# Mutating a minibinder against a histidine phosphatase family protein

The starting design was an 80-residue helical minibinder that had no reliably predicted seat on its target, a histidine phosphatase family protein from Chloroflexota.

Target sequence: MIHKDFICELYFIRHGESESNATPGLASGTNYDAPLTDRGHQQAKLLGQRFRVEGIEFDRIYSSTMIRAIQTTQNMLSDMGDSNRKFDTISELIEQQIPGWRGVPLEEAIPIEIKAYREEKGSDFVGPDGESIREVQRRATSWLEDELIYNRKLCENPQSLKIAIVSHGNTMRSIFHYIMGFDQRLIYKIGVDNTSIFRFIFNAQGWSVVCMNDSAHLKTKSSGTFEIRS

Starting design: MFRRIKTILRIVDSFVRNGDNFSRRDFEFFLELLRRYRPIIAEAIRESSGEDREIAESYYRRRKRLYKELLRRKREAEKS

Computed backbone of the complex, before any changes:
């Protein structure tokens, strides 16, 4: 079923800072397709520069259909020196949808009376008119299984693949829960920085975790650039 | 104020519609939450007129319906 020499290395990447991330006091942009801020564009370019310096090339590139993920992918590819590279956009990778939070101030979206309950329920909590993290997990991991890790035409061959997957905080948390099997109450406690990298390997022996929440490319700009100019 | 009441009621409604995987603690939590909101909605009605009062009264009816549904489902769960 899985060839003994088959290796799939997955780079899960959260999109750069979006206008919804930069607008404090409002709940989720889940129904609002917010574009990247100027800072978000720069974060994605720094990610691309890092991949170029490290000599990383992707065999396949997937993005959520939401504009902030697409823009992150485009900026990343531009600074990798591959601006014309085509990539697939995947609706199963969009962020958790909670329509009842659209346009709601943050303090009203998760009232103090609900906060502890939401943390206890973890992946099973359902916001107003929305989907739970468990429901997000179902759609995202069905795609992951069908397209990649249980795709017989892919996995029966002796090959090593590097794959970029650009998505969103809660969608990625749901995939990590699928991979690692941690207590579902920890789902909201996983840090996911803008443009951070989560690296996993899948092979005939199953899953390995390589790194989580790696955003080192964001740190070098402020320190190195300032010291050089002075 | 009206937005917070609306959000609470929508969260309870989503819980009620999510199927039969309710624990006793879930029912007790939401029943208590709706009890806490009864006087809040009643005050909103008293302080409102016109369209705002109609909205507040709709929240009162929605709370009442959800409370009854939660009690019904709690009773069903206790039969097992």
């Amino acid at each position: 079923m899985i060839h003994k020499d088959f290796i799939c290395e997955l780079y899960f990447i959260r999109h750069g800072e979006s206008e919804s991330n930069a607008t404090p006091g409002l709940a989720s942009g889940t129904n609002y397709d917010a574009p990247l801020t100027d800072r978000g564009h720069q974060q994605a370019k720094l990610l691309g520069q890092r991949f170029r310096v490290e000599g990383i090339e992707f065999d396949r590139i997937y993005s959520s259909t939401m504009i902030r993920a697409i823009q992150t992918t485009q900026n990343m590819l531009s600074d990798m020196g591959d601006s014309n590279r085509k990539f697939d956009t995947i609706s199963e990778l969009i962020e958790q949808q909670i329509p009842g939070w659209r346009g709601v101030p943050l303090e009203e979206a998760i009232p103090i009376e609900i906060k502890a309950y939401r943390e206890e329920k973890g992946s099973d909590f359902v916001g107003p008119d929305g989907e739970s993290i468990r429901e997000v997990q179902r759609r995202a991991t069905s795609w992951l299984e069908d397209e990649l890790i249980y795709n017989r035409k892919l996995c029966e061959n002796p090959q090593s693949l590097k794959i970029a997957i650009v998505s969103h905080g809660n969608t990625m948390r749901s995939i990590f829960h699928y991979i690692m099997g941690f207590d579902q109450r920890l789902i909201y406690k996983i840090g996911v920085d803008n443009t951070s990298i989560f690296r996993f390997i899948f092979n005939a022996q199953g899953w390995s975790v390589v790194c989580m929440n790696d955003s080192a490319h964001l740190k070098t700009k402020s320190s190195g650039t300032f010291e050089i100019r002075s | 104020m009206f937005r917070r009441i609306k959000t609470i009621l929508r969260i309870v409604d989503s819980f009620v519609r999510n199927g039969d995987n309710f624990s006793r603690r879930d029912f007790e939590f939401f029943l208590e939450l709706l009890r806490r909101y009864r006087p809040i909605i009643a005050e909103a009605i008293r302080e409102s007129s016109g369209e705002d009062r109609e909205i507040a009264e709709s929240y009162y009816r929605r709370r009442k319906r959800l409370y009854k549904e939660l009690l019904r489902r709690k009773r069903e769960a206790e039969k097992s």

Every structure and binding outcome here was computed, and none was measured.

## Design 1: Asn18→Lys

The Asn18→Lys variant was a keeper, predicted to bind better than the starting design. The binder now had a defined pose, with Lys18 on helix 1 lying against target Val126 and Glu135. The lysine formed a salt bridge with that glutamate and a hydrogen bond to the target's Gly130 backbone. Its reach and positive charge probably supplied an anchor that asparagine could not.

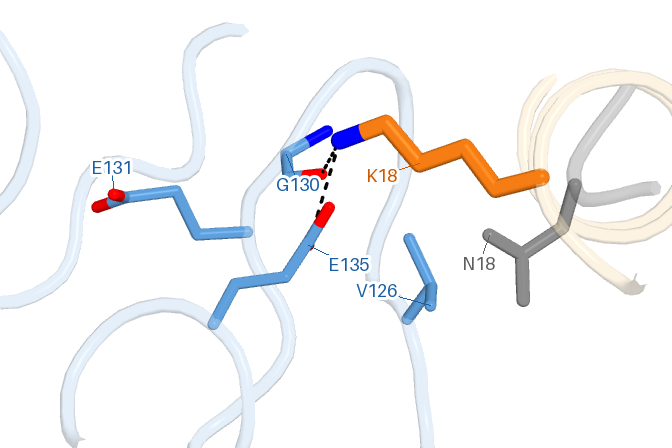
Asn18→Lys, with the old side chain gray, the new one orange, and target Val126, Gly130, Glu131 and Glu135 blue. Dashes in these pictures mark polar contacts in a single prediction; the text follows the consensus of the predictions, so the two can differ.

## Design 2: Asp26→Ile

Asp26→Ile was predicted to make a far looser binder than the best design so far, and was dropped. On helix 2, Asp26 had hydrogen-bonded to target Tyr117 and paired with target Lys121. Isoleucine can do neither, which may explain why the binder no longer had a dependable pose.

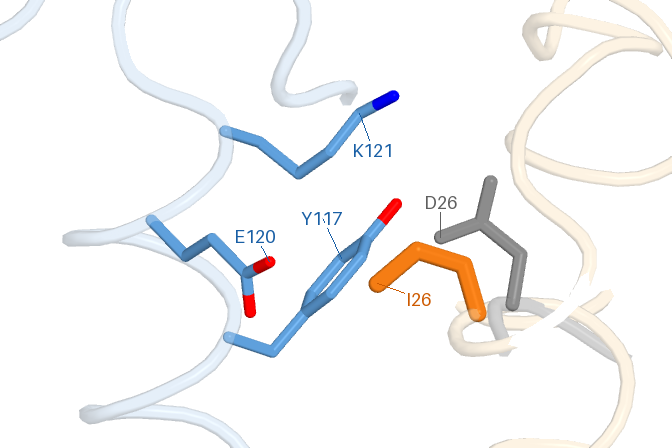
Asp26→Ile beside target Tyr117, Glu120 and Lys121.

## Design 3: Asp26→Gln

Taken alone, Asp26→Gln was expected to bind much less tightly than the best design so far. Placement on the target again became uncertain. Glutamine can hydrogen-bond but is longer and neutral, suggesting that target Tyr117 and Lys121 called for aspartate's charge or shorter reach. Asp26 stayed.

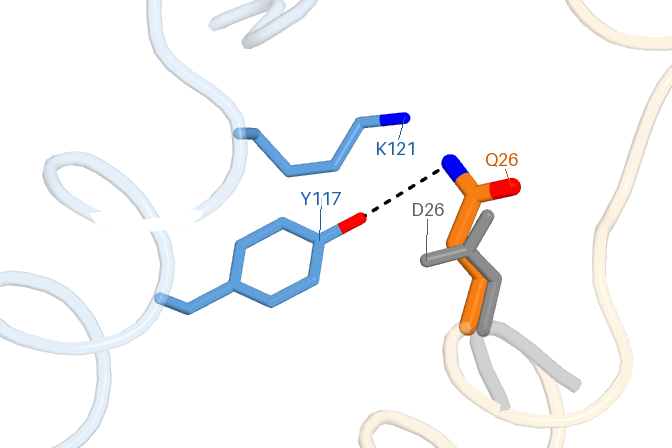
Asp26→Gln beside target Tyr117 and Lys121.

## Design 4: Phe15→Asn

The short version for Phe15→Asn: much better predicted binding, and it was carried forward. On helix 1, Phe15 had only grazed target Tyr117. Asn15 rested against target Val126 and hydrogen-bonded to its backbone, while binder Ser14 also gained contact with that valine. A small amide apparently suited this exposed backbone better than a bulky, underused ring.

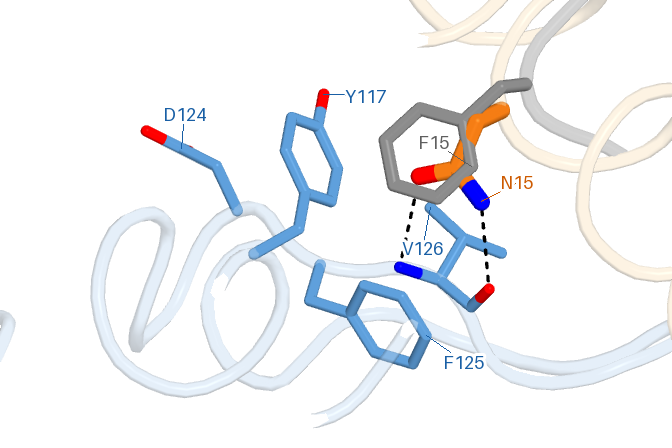
Phe15→Asn with target Tyr117, Asp124, Phe125 and Val126.

## Design 5: Lys6→Thr and Arg36→Glu

Computed binding after Lys6→Thr and Arg36→Glu was on par with that of the best design so far, and neither was kept. Position 6 on helix 1 had no lasting target contact with either side chain. On helix 2, Arg36 had merely brushed target Glu113, and Glu36 found no steady partner. Both positions seemed peripheral.

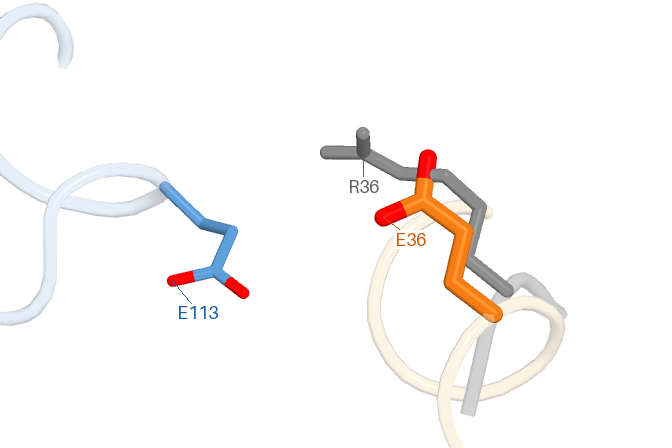
Arg36→Glu near target Glu113.

## Design 6: Arg4→Lys and Ile11→Met

The variant with Arg4→Lys and Ile11→Met, both on helix 1, was modelled as binding better and became the best design so far. Lys4 kept the salt bridge to target Glu113 and added packing against target Glu108 and Pro111. Met11 retained isoleucine's contacts with target Ile114, Phe125 and Pro128 and also reached Gly127, perhaps because its flexible chain followed the loop more closely.

Elsewhere, binder Arg3 shifted its packing from target Glu108 to Val104, and binder Leu33 met target Ile114. Binder Thr7 and Ser14 lost their packing against target Pro111 and Val126, respectively. The gain could not be assigned to either mutation alone.

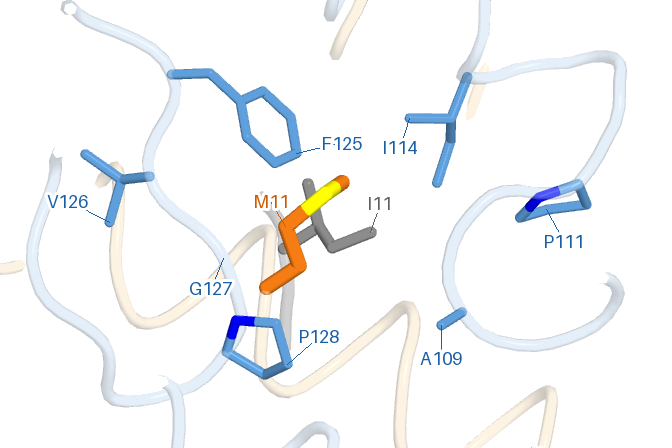
Ile11→Met among target Pro111, Ile114, Phe125, Gly127 and Pro128.

## Design 7: Asn15→Tyr

Asn15→Tyr gave a looser predicted binder than the best design so far and was set aside. Tyrosine kept the contact and backbone hydrogen bond with target Val126 and added target Phe125, while binder Arg25 gained packing against target Glu120. These contacts did not explain the loss, though both aromatic residues tried at position 15 fared worse than asparagine.

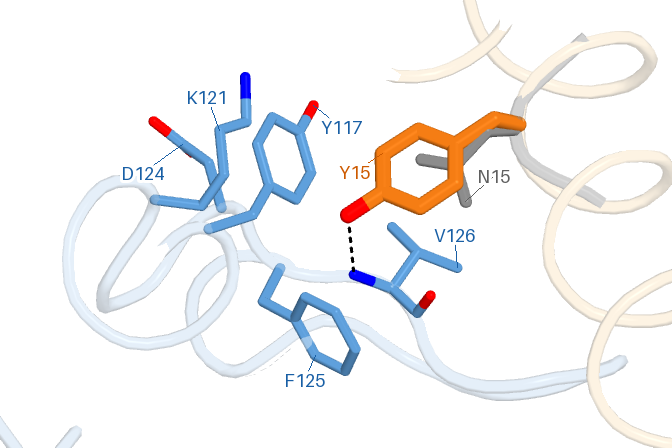
Asn15→Tyr with target Tyr117, Lys121, Phe125 and Val126.

## Design 8: Arg10→Lys and Met11→Ile

Taken together, Arg10→Lys and Met11→Ile were expected to weaken binding relative to the best design so far, so both were dropped. On helix 1, Lys10 preserved arginine's contact with target Pro128 and its salt bridge to Asp129. Ile11 gave up target Gly127. Binder Thr7 and Ser14 regained their earlier packing, but Arg3 lost target Val104, and Lys4 lost target Glu108 and Pro111. This hinted that methionine mattered, without isolating its effect.

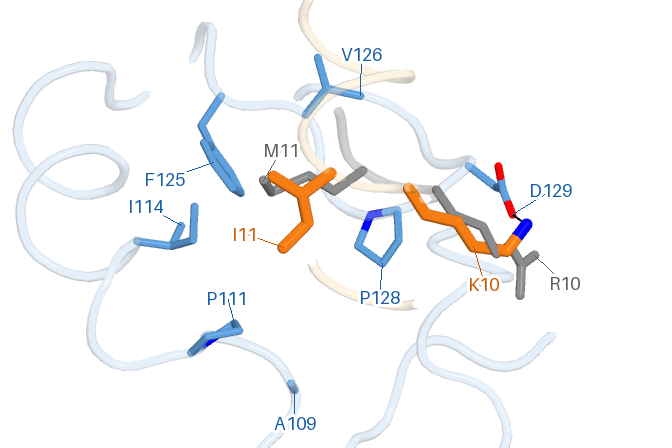
Arg10→Lys and Met11→Ile with target Ile114, Phe125, Pro128 and Asp129.

## Design 9: Lys18→Pro

The short version for Lys18→Pro: far worse predicted binding, so lysine stayed. Proline held none of lysine's contacts with target Val126, Gly130 and Glu135. Further along helix 1, Lys4 lost target Pro111 and Glu113, and Met11 lost target Gly127, although binder Phe29 picked up Glu113. Proline lacks both a charge and a backbone amide hydrogen, so it may have disturbed the helix as well as removing an anchor.

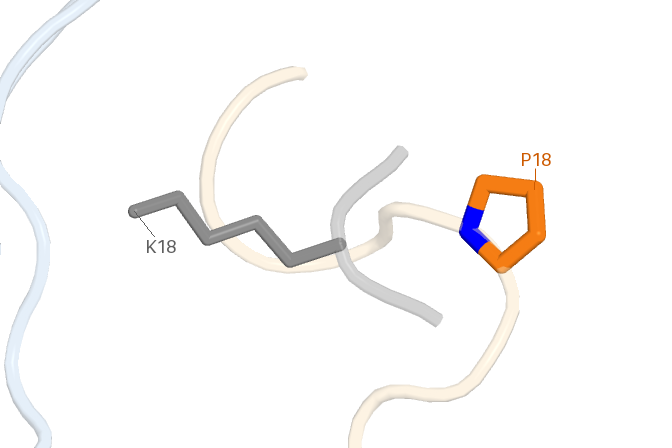
Lys18→Pro, with the old binder laid onto the new pose and no target residue near enough to draw.

## Design 10: Thr7→Val and Leu31→Met

Modelled binding after Thr7→Val and Leu31→Met was worse than that of the best design so far, and neither was retained. On helix 1, Thr7 had lightly touched target Gly100, Trp101, Val104, Glu108, Ala109 and Pro128, whereas Val7 settled against Val104. Position 31 on helix 2 made no consistent target contact either way. The contacts offered no clear cause.

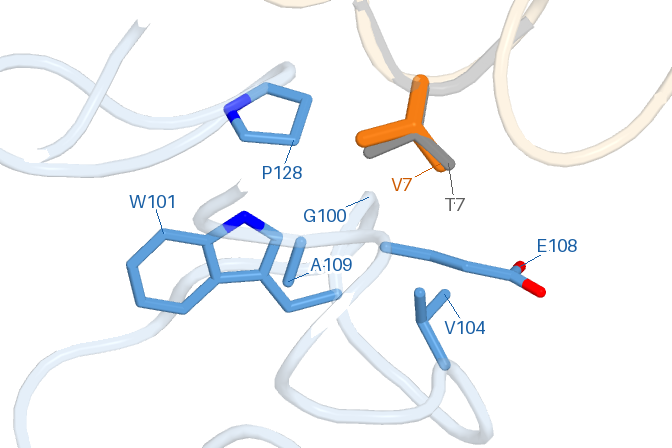
Thr7→Val among target Trp101, Val104, Glu108, Ala109 and Pro128.

## Design 11: Leu33→Tyr

The Leu33→Tyr variant was one to drop, predicted to bind far worse than the best design so far. On helix 2, Leu33 had lain against target Glu113 and Ile114, and tyrosine kept only Ile114. Binder Ser14 and Phe29 gained packing, but Lys4 and Ile8 lost target Pro111, and the salt bridge from Lys4 to target Glu113 broke. The larger ring may have nudged helix 1 out of place.

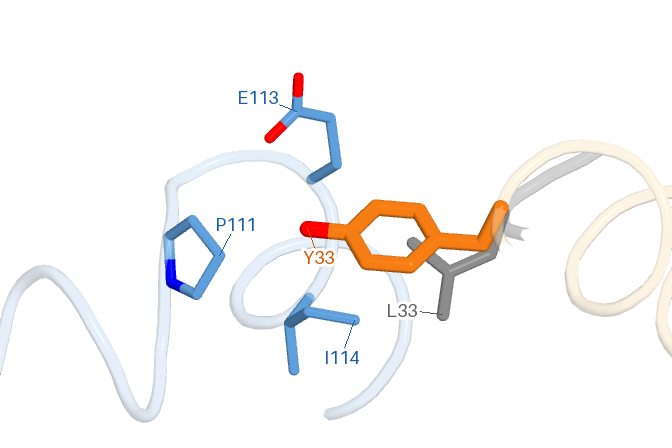
Leu33→Tyr beside target Pro111, Glu113 and Ile114.

## Design 12: Arg3→Lys and Lys18→Ile

Arg3→Lys with Lys18→Ile was computed to make a much looser binder than the best design so far, and the pair was discarded. No trustworthy pose remained. Near the start of helix 1, Arg3 had lain against target Val104 and Pro105 and paired with Glu108. Lys3 kept the charge, whereas Ile18 could not bridge to target Glu135. That made position 18 the likelier culprit, though neither mutation was tried alone.

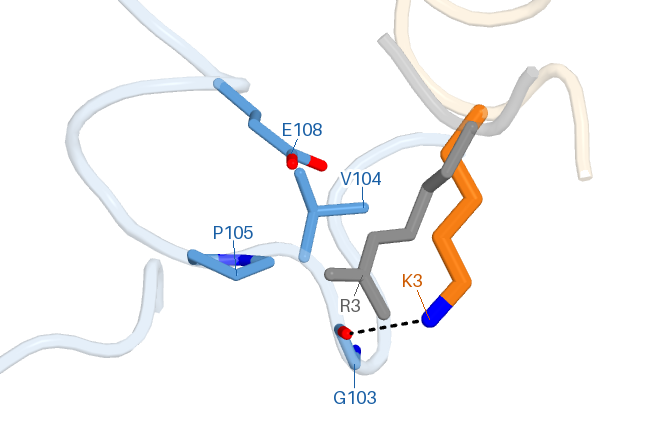
Arg3→Lys with target Gly103, Val104, Pro105 and Glu108.

## Design 13: Asn15→Asp

On its own, Asn15→Asp was expected to bind far less tightly than the best design so far and was not kept. The binder could no longer be placed reliably. Aspartate matches asparagine in size, but its charged side chain cannot donate a hydrogen bond. The target's Val126 backbone therefore probably favored a neutral donor.

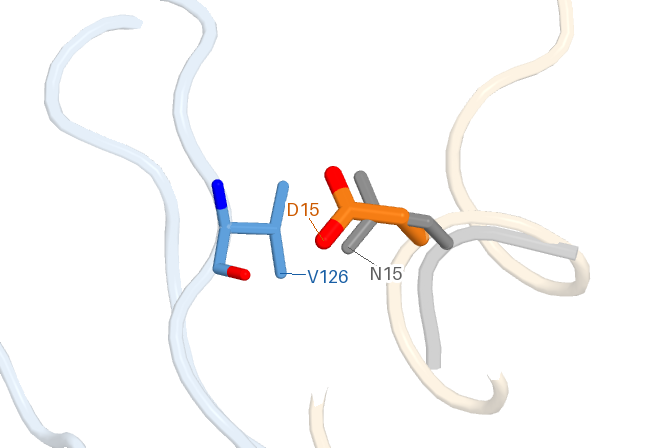
Asn15→Asp beside target Val126.

## Design 14: Arg3→Gln and Phe29→Glu

The short version for Arg3→Gln with Phe29→Glu: much worse predicted binding, and both were dropped. Gln3 touched target Val104 and Glu108 but lost Pro105 and the salt bridge. On helix 2, Glu29 kept phenylalanine's contact with target Tyr117 but not Ile114. Binder Ile8 also lost Ile114, and Lys4 lost target Glu108. The missing charge pair, a new charge on a hydrophobic patch, or both could have been responsible.

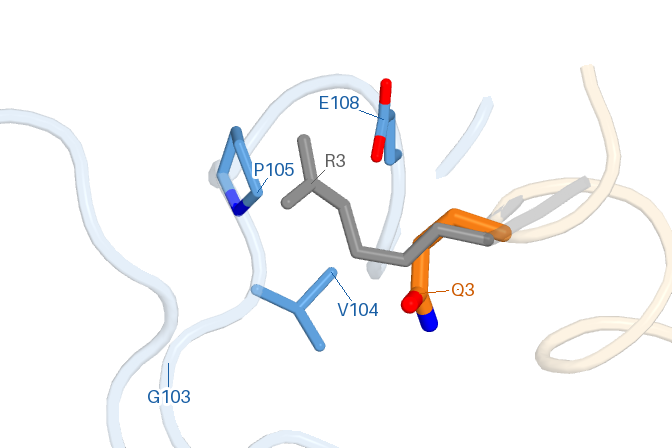
Arg3→Gln with target Gly103, Val104, Pro105 and Glu108.

## Design 15: Leu33→Phe

Predicted binding after Leu33→Phe was far worse than that of the best design so far, so leucine stayed. Phe33 still met target Glu113 and Ile114, but binder Lys4 lost target Pro111 and its bridge to Glu113, and binder Ile8 lost Ile114. The resemblance to the tyrosine result suggested that ring bulk, rather than the hydroxyl, was the problem.

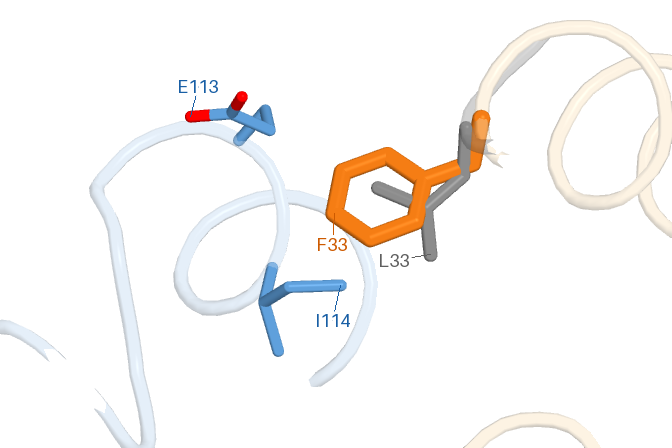
Leu33→Phe beside target Glu113 and Ile114.

## What this target wants from a binder

Design 6 was the best overall, carrying Arg4→Lys, Ile11→Met, Phe15→Asn and Asn18→Lys. It had a confidently modelled interface and was predicted to bind far better than the start.

Final design: MFRKIKTILRMVDSNVRKGDNFSRRDFEFFLELLRRYRPIIAEAIRESSGEDREIAESYYRRRKRLYKELLRRKREAEKS

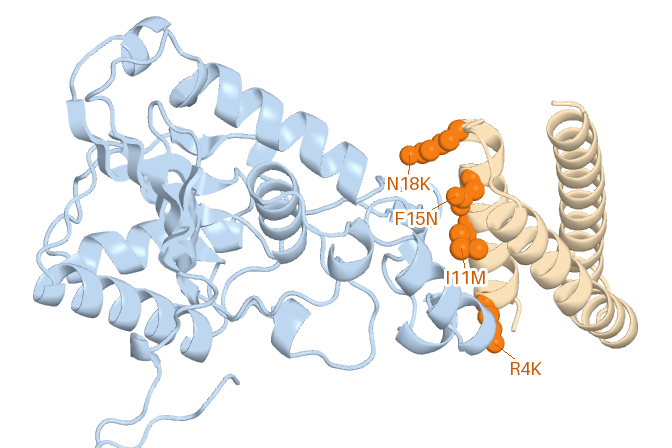
The whole final complex, with the target pale blue, the binder pale orange and the side chains that differ from the start as orange spheres.

On helix 1, the predictions favored positive side chains facing the target's acids: Arg3 with Glu108, Lys4 with Glu113, Arg10 with Asp129 and Lys18 with Glu135. They also favored a small neutral amide at position 15 for the target's Val126 backbone, next to binder Ser14, which hydrogen-bonded to target Asp129.

On helix 2, they favored aspartate at position 26 for target Tyr117 and Lys121. Binder Arg25 paired with target Glu120, and binder Tyr37 hydrogen-bonded to target Glu113, though neither was varied. Hydrophobic packing came from binder Ile8, Met11, Phe29, Phe30 and Leu33, which together covered target Pro111, Ile114, Tyr117, Phe125 and Pro128.

The predictions argued against neutral replacements at binder position 26, aromatic or acidic residues at 15, proline at 18 and aromatic rings at 33. Isoleucine at 18 and glutamate at 29 also looked unfavorable, but each was seen only alongside another mutation.